User: The target is a PIN domain-containing protein from the Parcubacteria group.

Target sequence: MSYLLDSNILIDFLNGHKETYAWVADQRKAGSILKISFVSRIEVLSLSELKDSQIKQIEDFLNTFDMNPFVSLDILGTAAALRRKKLLTLGDATIAATAIVGRMTLVTNDKKMLKVAKELVPVLSV

Starting minibinder: ESPAEKFIKMAKEYGIDVEEAREMLKEMEKIIKEVGDPSDYGFFPAFFRLAKLAAKKEKEEEKQ

Here is the predicted structure of the unmutated complex.
């Protein structure tokens, strides 16, 4: 199983949300592939609480997820199509497009993302 | 170096009380044990909480 984790799942994990923590641990035990978009890497590293001295620890965390650093033309085109609908931010559209093109299950607790993406790709909330 | 040892070392570097840090670590270790996660990945929430505590204490000191 391949899962693409939205930024809010990563942040909930870091904040110690027990259900999110347990879900991630269970998927790692099951051998599931846990992926993130480059957008989520930027968003988590952009948290205003982080000092430069703390960035290393958060980078180590993010590096435990699989992330393709290159973005295909299909992802860009799909994100642009989603943006034309004016329902998602650029970041959310890019994350959803990554899941759609990659045929991954999108994992998010954001109600707007769940509503918009469920018509296009399997979605899961934790 | 274990994740627990690294956590305490970092707490000292941030000027956080060691006993407070041990309580945070103890809480995280309970969750890891309940979930049964054998990996070092389970300690990242503790590190994130530590960073937030350090930032909060710095803001309080700036008001002095």
């Amino acid at each position: 199983m391949s899962y693409l984790l939205d930024s809010n799942i990563l942040i909930d994990f870091l904040n110690g949300h027990k259900e999110t923590y347990a879900w991630v641990a269970d998927q790692r035990k099951a051998g599931s592939i846990l992926k993130i978009s480059f957008v989520s890497r930027i968003e988590v590293l952009s948290l205003s609480e982080l000092k430069d001295s703390q960035i290393k620890q958060i980078e180590d965390f993010l590096n435990t997820f699989d992330m393709n650093p290159f973005v295909s033309l299909d992802i860009l085109g799909t994100a642009a199509a989603l943006r034309r609908k004016k329902l998602l931010t650029l970041g959310d559209a890019t994350i959803a497009a990554t899941a759609i093109v990659g045929r991954m299950t999108l994992v998010t607790n954001d109600k707007k993302m769940l509503k918009v993406a469920k018509e296009l790709v399997p979605v899961l909330s934790v | 170096e274990s994740p627990a040892e690294k956590f305490i070392k970092m707490a000292k570097e941030y000027g956080i009380d060691v006993e407070e840090a041990r309580e945070m670590l103890k809480e995280m270790e309970k969750i890891i044990k309940e979930v049964g996660d054998p990996s070092d990945y389970g300690f990242f929430p503790a590190f994130f909480r530590l960073a937030k505590l350090a930032a909060k204490k710095e803001k309080e000191e700036e008001k002095q």

Advisor: All structures and binding effects here come from computation rather than measurement.

User: What happens with leucine in place of the binder's Met10, isoleucine in place of Tyr41 and tyrosine in place of Phe44?

Advisor: Met10 contacts target Gln57, loop residue Tyr41 meets Arg28 and Thr64, and Phe44 lies against Asp60, Phe61 and Thr64. The mutant brings a large predicted gain and becomes the parent. Leu10 keeps Gln57, Tyr44 loses Thr64, and Ile41 trades Arg28 for Phe13. That nonpolar pairing may help, though no substitution is tested alone.

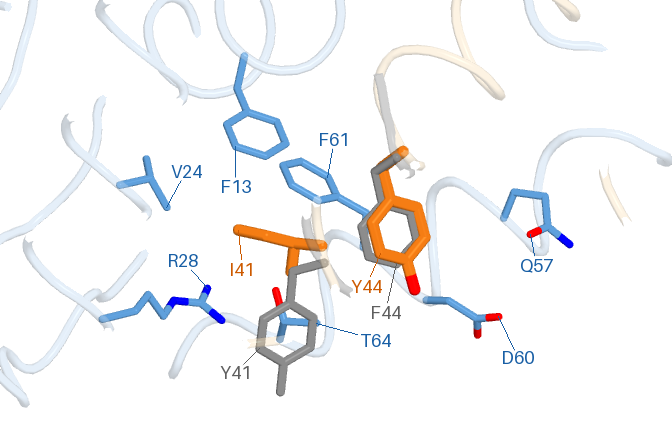
Tyr44 and Ile41 near target Phe13, Phe61 and Thr64, with old side chains gray, new ones orange and target residues blue. The close-ups each come from a single predicted structure, whose polar contacts are dashed; the discussion ignores those that don't recur across predictions.

User: What about arginine in place of Tyr14, phenylalanine in place of Tyr44 and methionine in place of Phe48?

Advisor: Tyr14 grazes target Ser53 and Gln54. In helix 3, Tyr44 contacts Asp60 and Phe61, while Phe48 nestles among Leu14, Leu47, Leu50 and Ile58. Predicted affinity decreases sharply, and no reliable complex emerges. Losing the ring from that hydrophobic pocket is one possible cause.

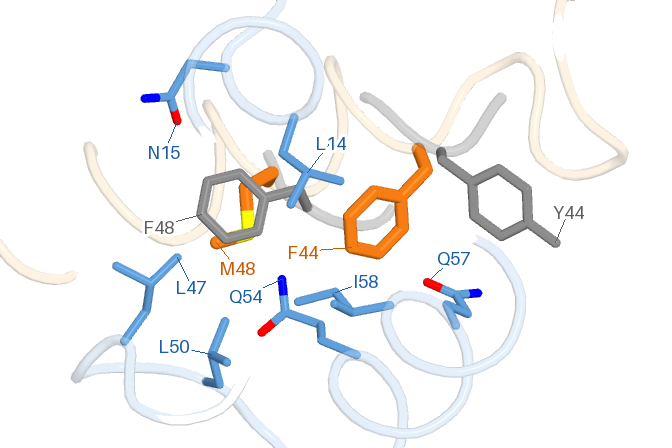
Met48 and Phe44 near target Leu14, Leu47, Leu50 and Ile58.

User: And lysine in place of Phe48, isoleucine in place of Ala51 and valine in place of Ala54?

Advisor: Phe48 occupies the pocket, Ala51 rests on target Gln54, and Ala54 brushes it. This mutant is far inferior by the score, its placement uncertain. Burying a charge among leucines could be costly, as could the branched side chains within a helix.

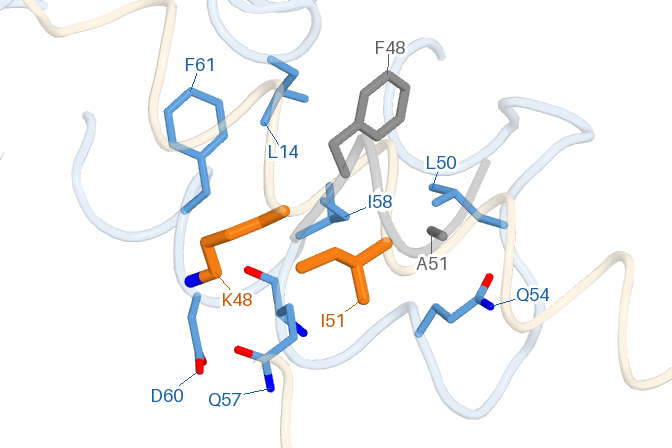
Lys48 and Ile51, overlaid on the parent's pose, near target Leu14, Leu50 and Gln54.

User: How about tyrosine in place of Glu34, proline in place of Ala51 and isoleucine in place of Lys52?

Advisor: Glu34 forms a salt bridge with target Lys18, Ala51 meets Gln54, and Lys52 hydrogen-bonds to Asn15 and contacts Glu49. A large predicted loss follows, without a dependable binding arrangement. Proline may distort helix 3, and both polar interactions are forfeited.

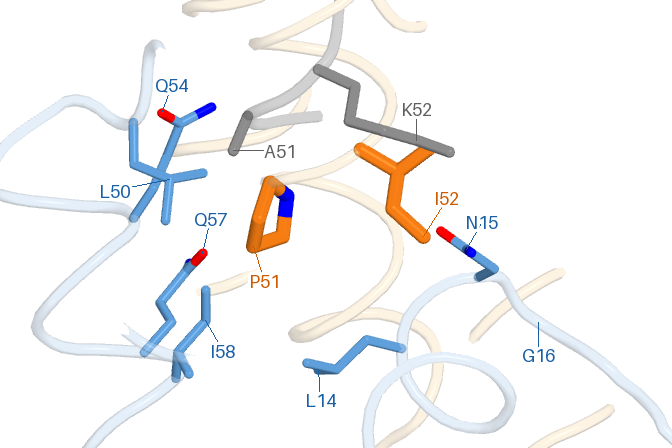
Ile52 and Pro51 near target Asn15, Leu50 and Gln54.

User: What does arginine in place of Gly42 do?

Advisor: Gly42, early in helix 3, only skims target Tyr21. Predicted affinity decreases. Arg42 contacts Tyr21 and Ala25 and makes a backbone hydrogen bond to Tyr21, so added contacts don't guarantee improvement. A long, charged side chain may fit poorly here.

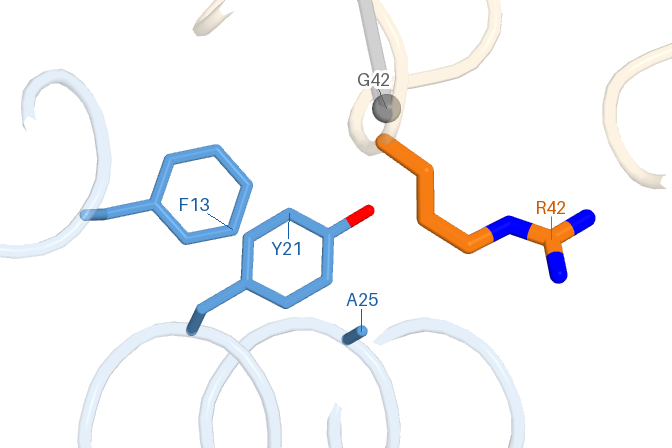
Arg42 beside target Phe13, Tyr21 and Ala25.

User: And alanine in place of Phe48?

Advisor: Phe48 touches target Leu14, Leu47, Leu50 and Ile58. The predicted loss is large. Ala48 reaches only Leu14, and binder Ile41 and Lys52 lose Thr64 and Glu49, respectively. This lone substitution suggests that filling the pocket anchors the interface.

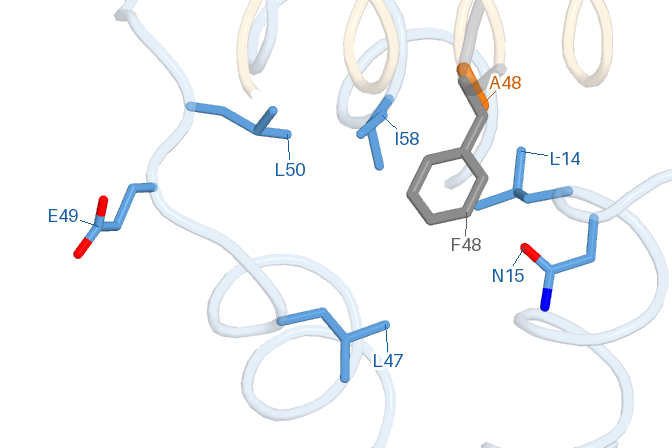
Ala48 facing target Leu14, Leu47, Leu50 and Ile58.

User: What about arginine in place of Pro38, alanine in place of Pro45 and proline in place of Lys52?

Advisor: Loop residue Pro38 rests on target Ala25, Pro45 on Phe13 and Leu14, and Lys52 engages Asn15 and Glu49. By the score, the mutant is much inferior, and its docking is unresolved. The native prolines may shape the loop and the start of helix 3, whereas one mid-helix could break it.

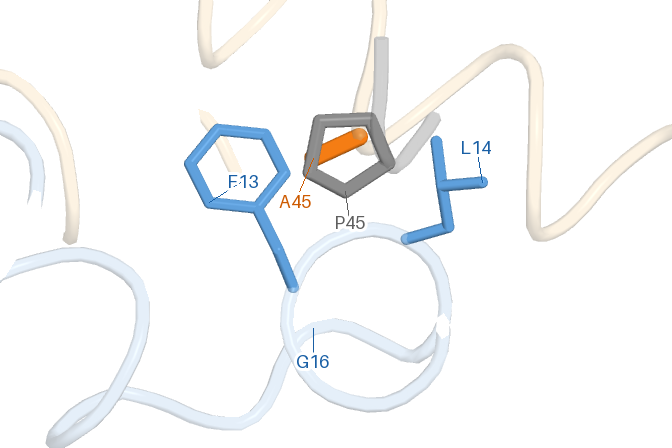
Ala45, overlaid on the parent's pose, near target Phe13, Leu14 and Gly16.

User: How does methionine in place of Ile31 fare?

Advisor: Ile31, in helix 2, leans on target Tyr21. Predicted affinity increases, making this the parent. Met31 keeps Tyr21 and adds Gly16 and Lys18, probably because its longer, flexible chain reaches farther across the surface.

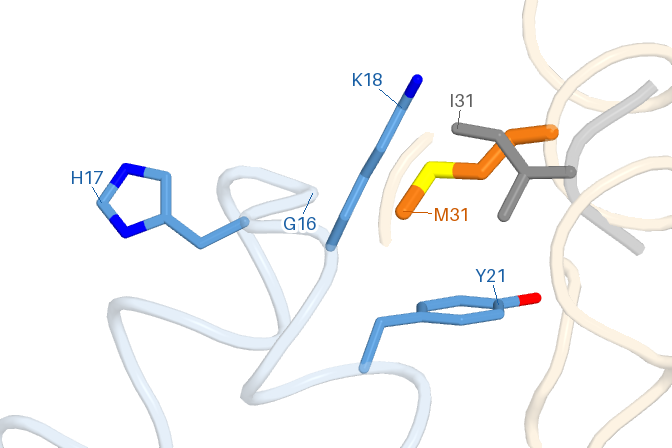
Met31 near target Gly16, Lys18 and Tyr21.

User: And methionine in place of Ala51?

Advisor: Ala51 sits against target Gln54. The result is a predicted loss. Met51 adds Gln57 and Ile58, but binder Phe48 loses Ile58, Leu10 loses Gln57 and Ile41 loses Arg28. The extra bulk seems to displace its neighbors.

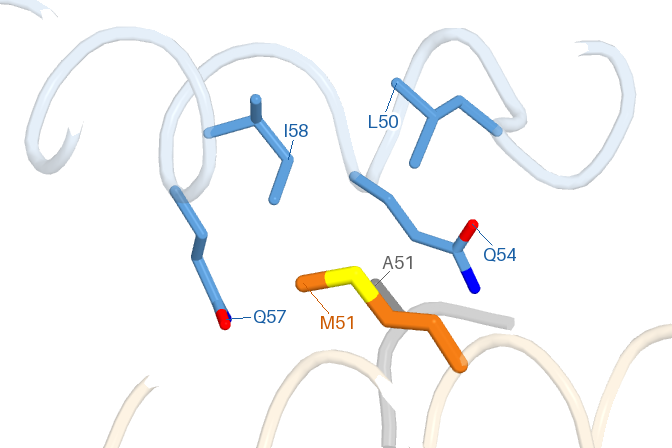
Met51 near target Gln54, Gln57 and Ile58.

User: What about valine in place of Phe48?

Advisor: Phe48 spans the target's three pocket leucines and Ile58. Predicted affinity decreases steeply. Val48 only grazes Leu14 and Ile58, and contacts shift elsewhere, with binder Asp37 gaining Tyr21 while Met28 loses it. Hydrophobicity without enough reach appears insufficient.

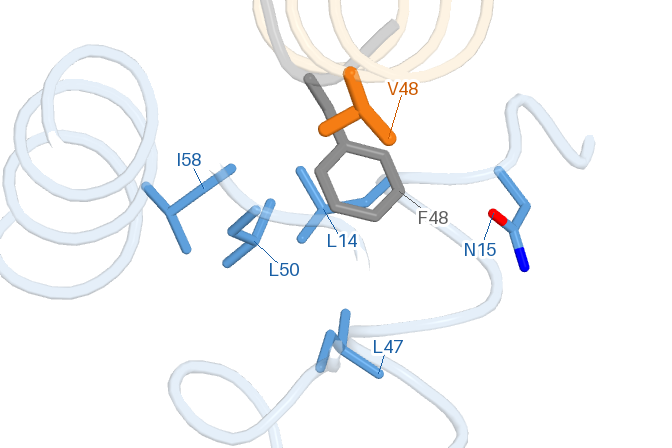
Val48 facing target Leu14, Leu47, Leu50 and Ile58.

User: How about alanine in place of Gly42, methionine in place of Tyr44 and lysine in place of Ala55?

Advisor: Here Gly42 makes a backbone hydrogen bond to target Tyr21, Tyr44 contacts Asp60 and Phe61, and Ala55 meets Leu50. This mutant is superior by the score and becomes the parent. Ala42 keeps the bond, and Met44 touches Leu14, Gln57 and Phe61. Lys55 hydrogen-bonds to the Ser48 backbone and contacts Glu49 and Lys51, while binder Tyr14 gains a hydrogen bond to Ser53. Nonpolar packing and polar bonds may both contribute, but their shares can't be separated.

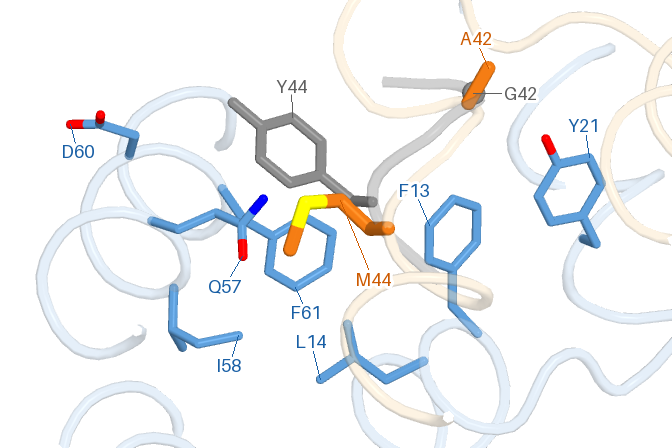
Met44 and Ala42 near target Leu14, Tyr21, Gln57 and Phe61.

User: And phenylalanine in place of Ala42, isoleucine in place of Phe47 and glutamate in place of Lys55?

Advisor: Ala42 bonds to target Tyr21, Phe47 contacts Gln57 and makes a backbone hydrogen bond to Gln54, and Lys55 engages Ser48, Glu49 and Lys51. There is a large predicted loss. Phe42 adds Phe13, Val24, Ala25 and Arg28, but Ile47 loses Gln57 and Glu55 loses the Ser48 bond. Crowding at 42 or repulsion from Glu49 could be responsible.

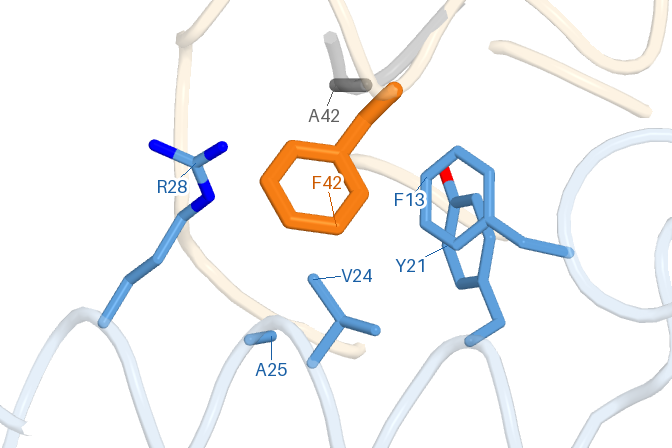
Phe42 among target Phe13, Tyr21, Val24, Ala25 and Arg28.

User: What about asparagine in place of Asp40, valine in place of Ile41 and glycine in place of Met44?

Advisor: Asp40 forms a salt bridge with target Arg28, Ile41 touches Phe13, Arg28, Phe61 and Thr64, and Met44 meets Leu14, Gln57 and Phe61. Predicted affinity decreases greatly, with no trustworthy placement. Removing the charge and shrinking both hydrophobic side chains plausibly undermines this patch.

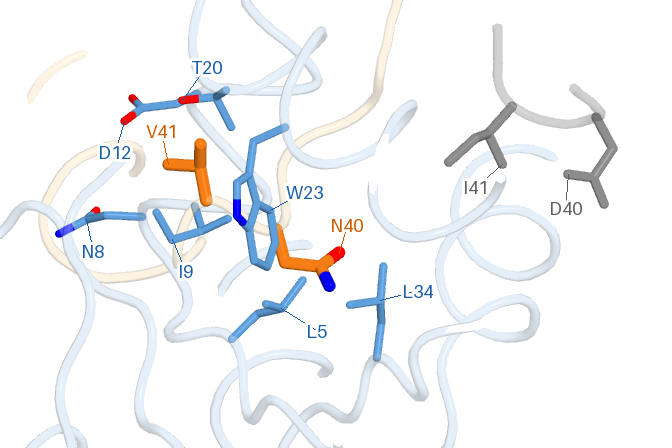
Val41 and Asn40, overlaid on the parent's pose, with target Leu5, Asn8, Ile9 and Asp12.

User: What does glutamate in place of Gly36 do?

Advisor: Gly36, in the loop, lightly touches target Tyr21 and Ala25. The mutant is inferior by the score. Glu36 merely brushes Lys29, while binder Met31 loses Gly16, Pro38 loses Phe13 and Val35 shifts its contacts. The turn may need glycine's flexibility.

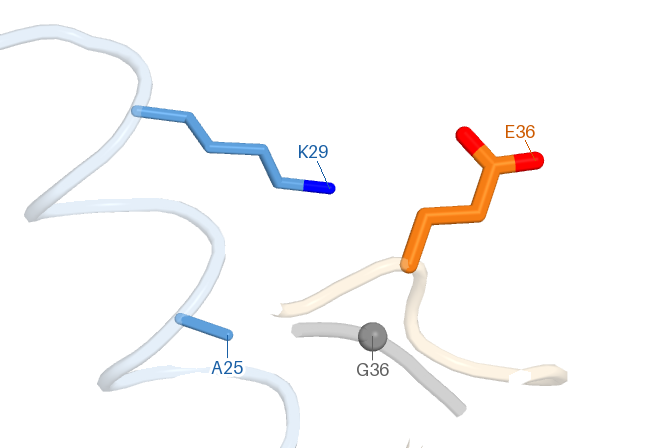
Glu36 near target Ala25 and Lys29.

User: And leucine in place of Met28, proline in place of Met44 and aspartate in place of Glu58?

Advisor: Met28 rests on target Tyr21, Met44 contacts Leu14, Gln57 and Phe61, and Glu58 forms a salt bridge with Lys51. The predicted loss is severe, and the complex is poorly defined. Proline may disturb helix 3, and the shorter aspartate may miss Lys51.

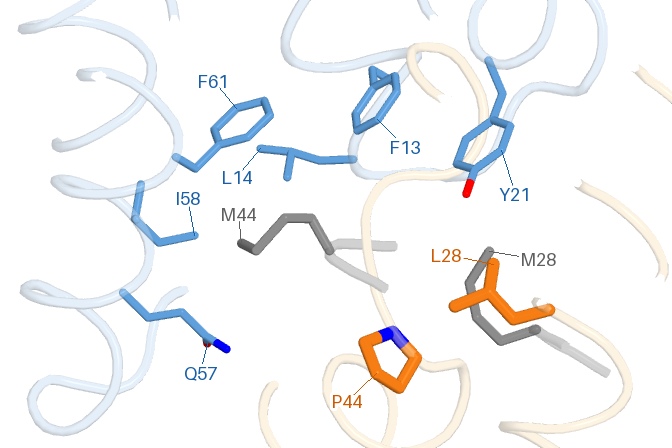
Pro44 and Leu28, overlaid on the parent's pose, near target Leu14, Tyr21 and Phe61.

User: How about glutamate in place of Met28, leucine in place of Ile41 and tyrosine in place of Phe43?

Advisor: Met28 contacts target Tyr21, Phe43 grazes it, and Ile41 meets Phe13, Arg28, Phe61 and Thr64. Predicted affinity decreases. Glu28 hydrogen-bonds to Tyr21, Leu41 adds Phe65 and Tyr43 stays peripheral, while binder Met44 loses Leu14. These contacts don't clearly explain the result.

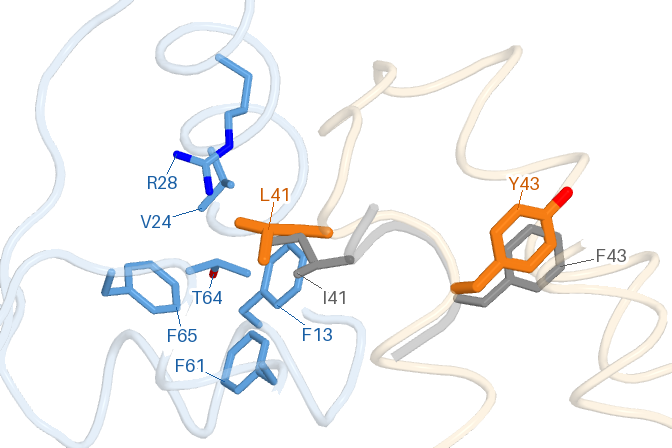
Leu41 and Tyr43 near target Phe13, Arg28, Phe61 and Phe65.

User: Which design comes out best, and what does this target want?

Advisor: The best carries Leu10, Met31, Ile41, Ala42, Met44 and Lys55, a large predicted gain over the start, with a confidently modelled interface.

Its sequence: ESPAEKFIKLAKEYGIDVEEAREMLKEMEKMIKEVGDPSDIAFMPAFFRLAKLAKKKEKEEEKQ

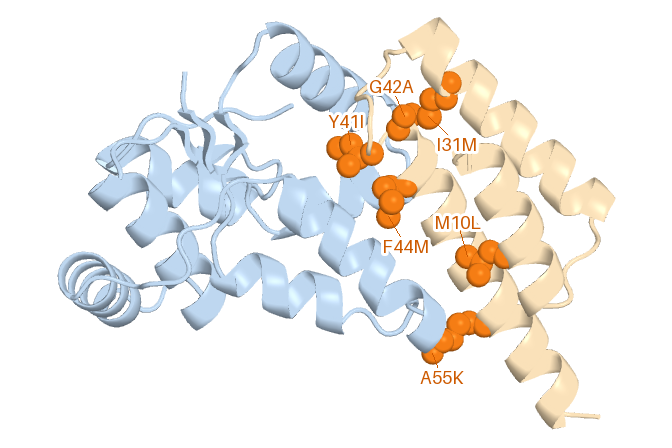
The final complex, with the target pale blue, the binder pale orange and side chains changed from the start as orange spheres.

The predictions favor a large aromatic anchor, binder Phe48, in the target's leucine-lined pocket, and a flexible Met31 across target Gly16 and Tyr21. With support only from combined substitutions, they also favor nonpolar Ile41 and Met44 around target Phe13, Leu14 and Phe61. At the edges, the best design pairs binder Asp40 with Arg28, Lys52 with Asn15, Lys55 with Ser48 and Glu58 with Lys51, though none is tested alone.

They favor keeping binder positions 42 and 51 small and retaining Gly36. They argue against shrinking Phe48 and, less directly, against new prolines in helix 3 or bulk that adds contacts at its neighbors' expense.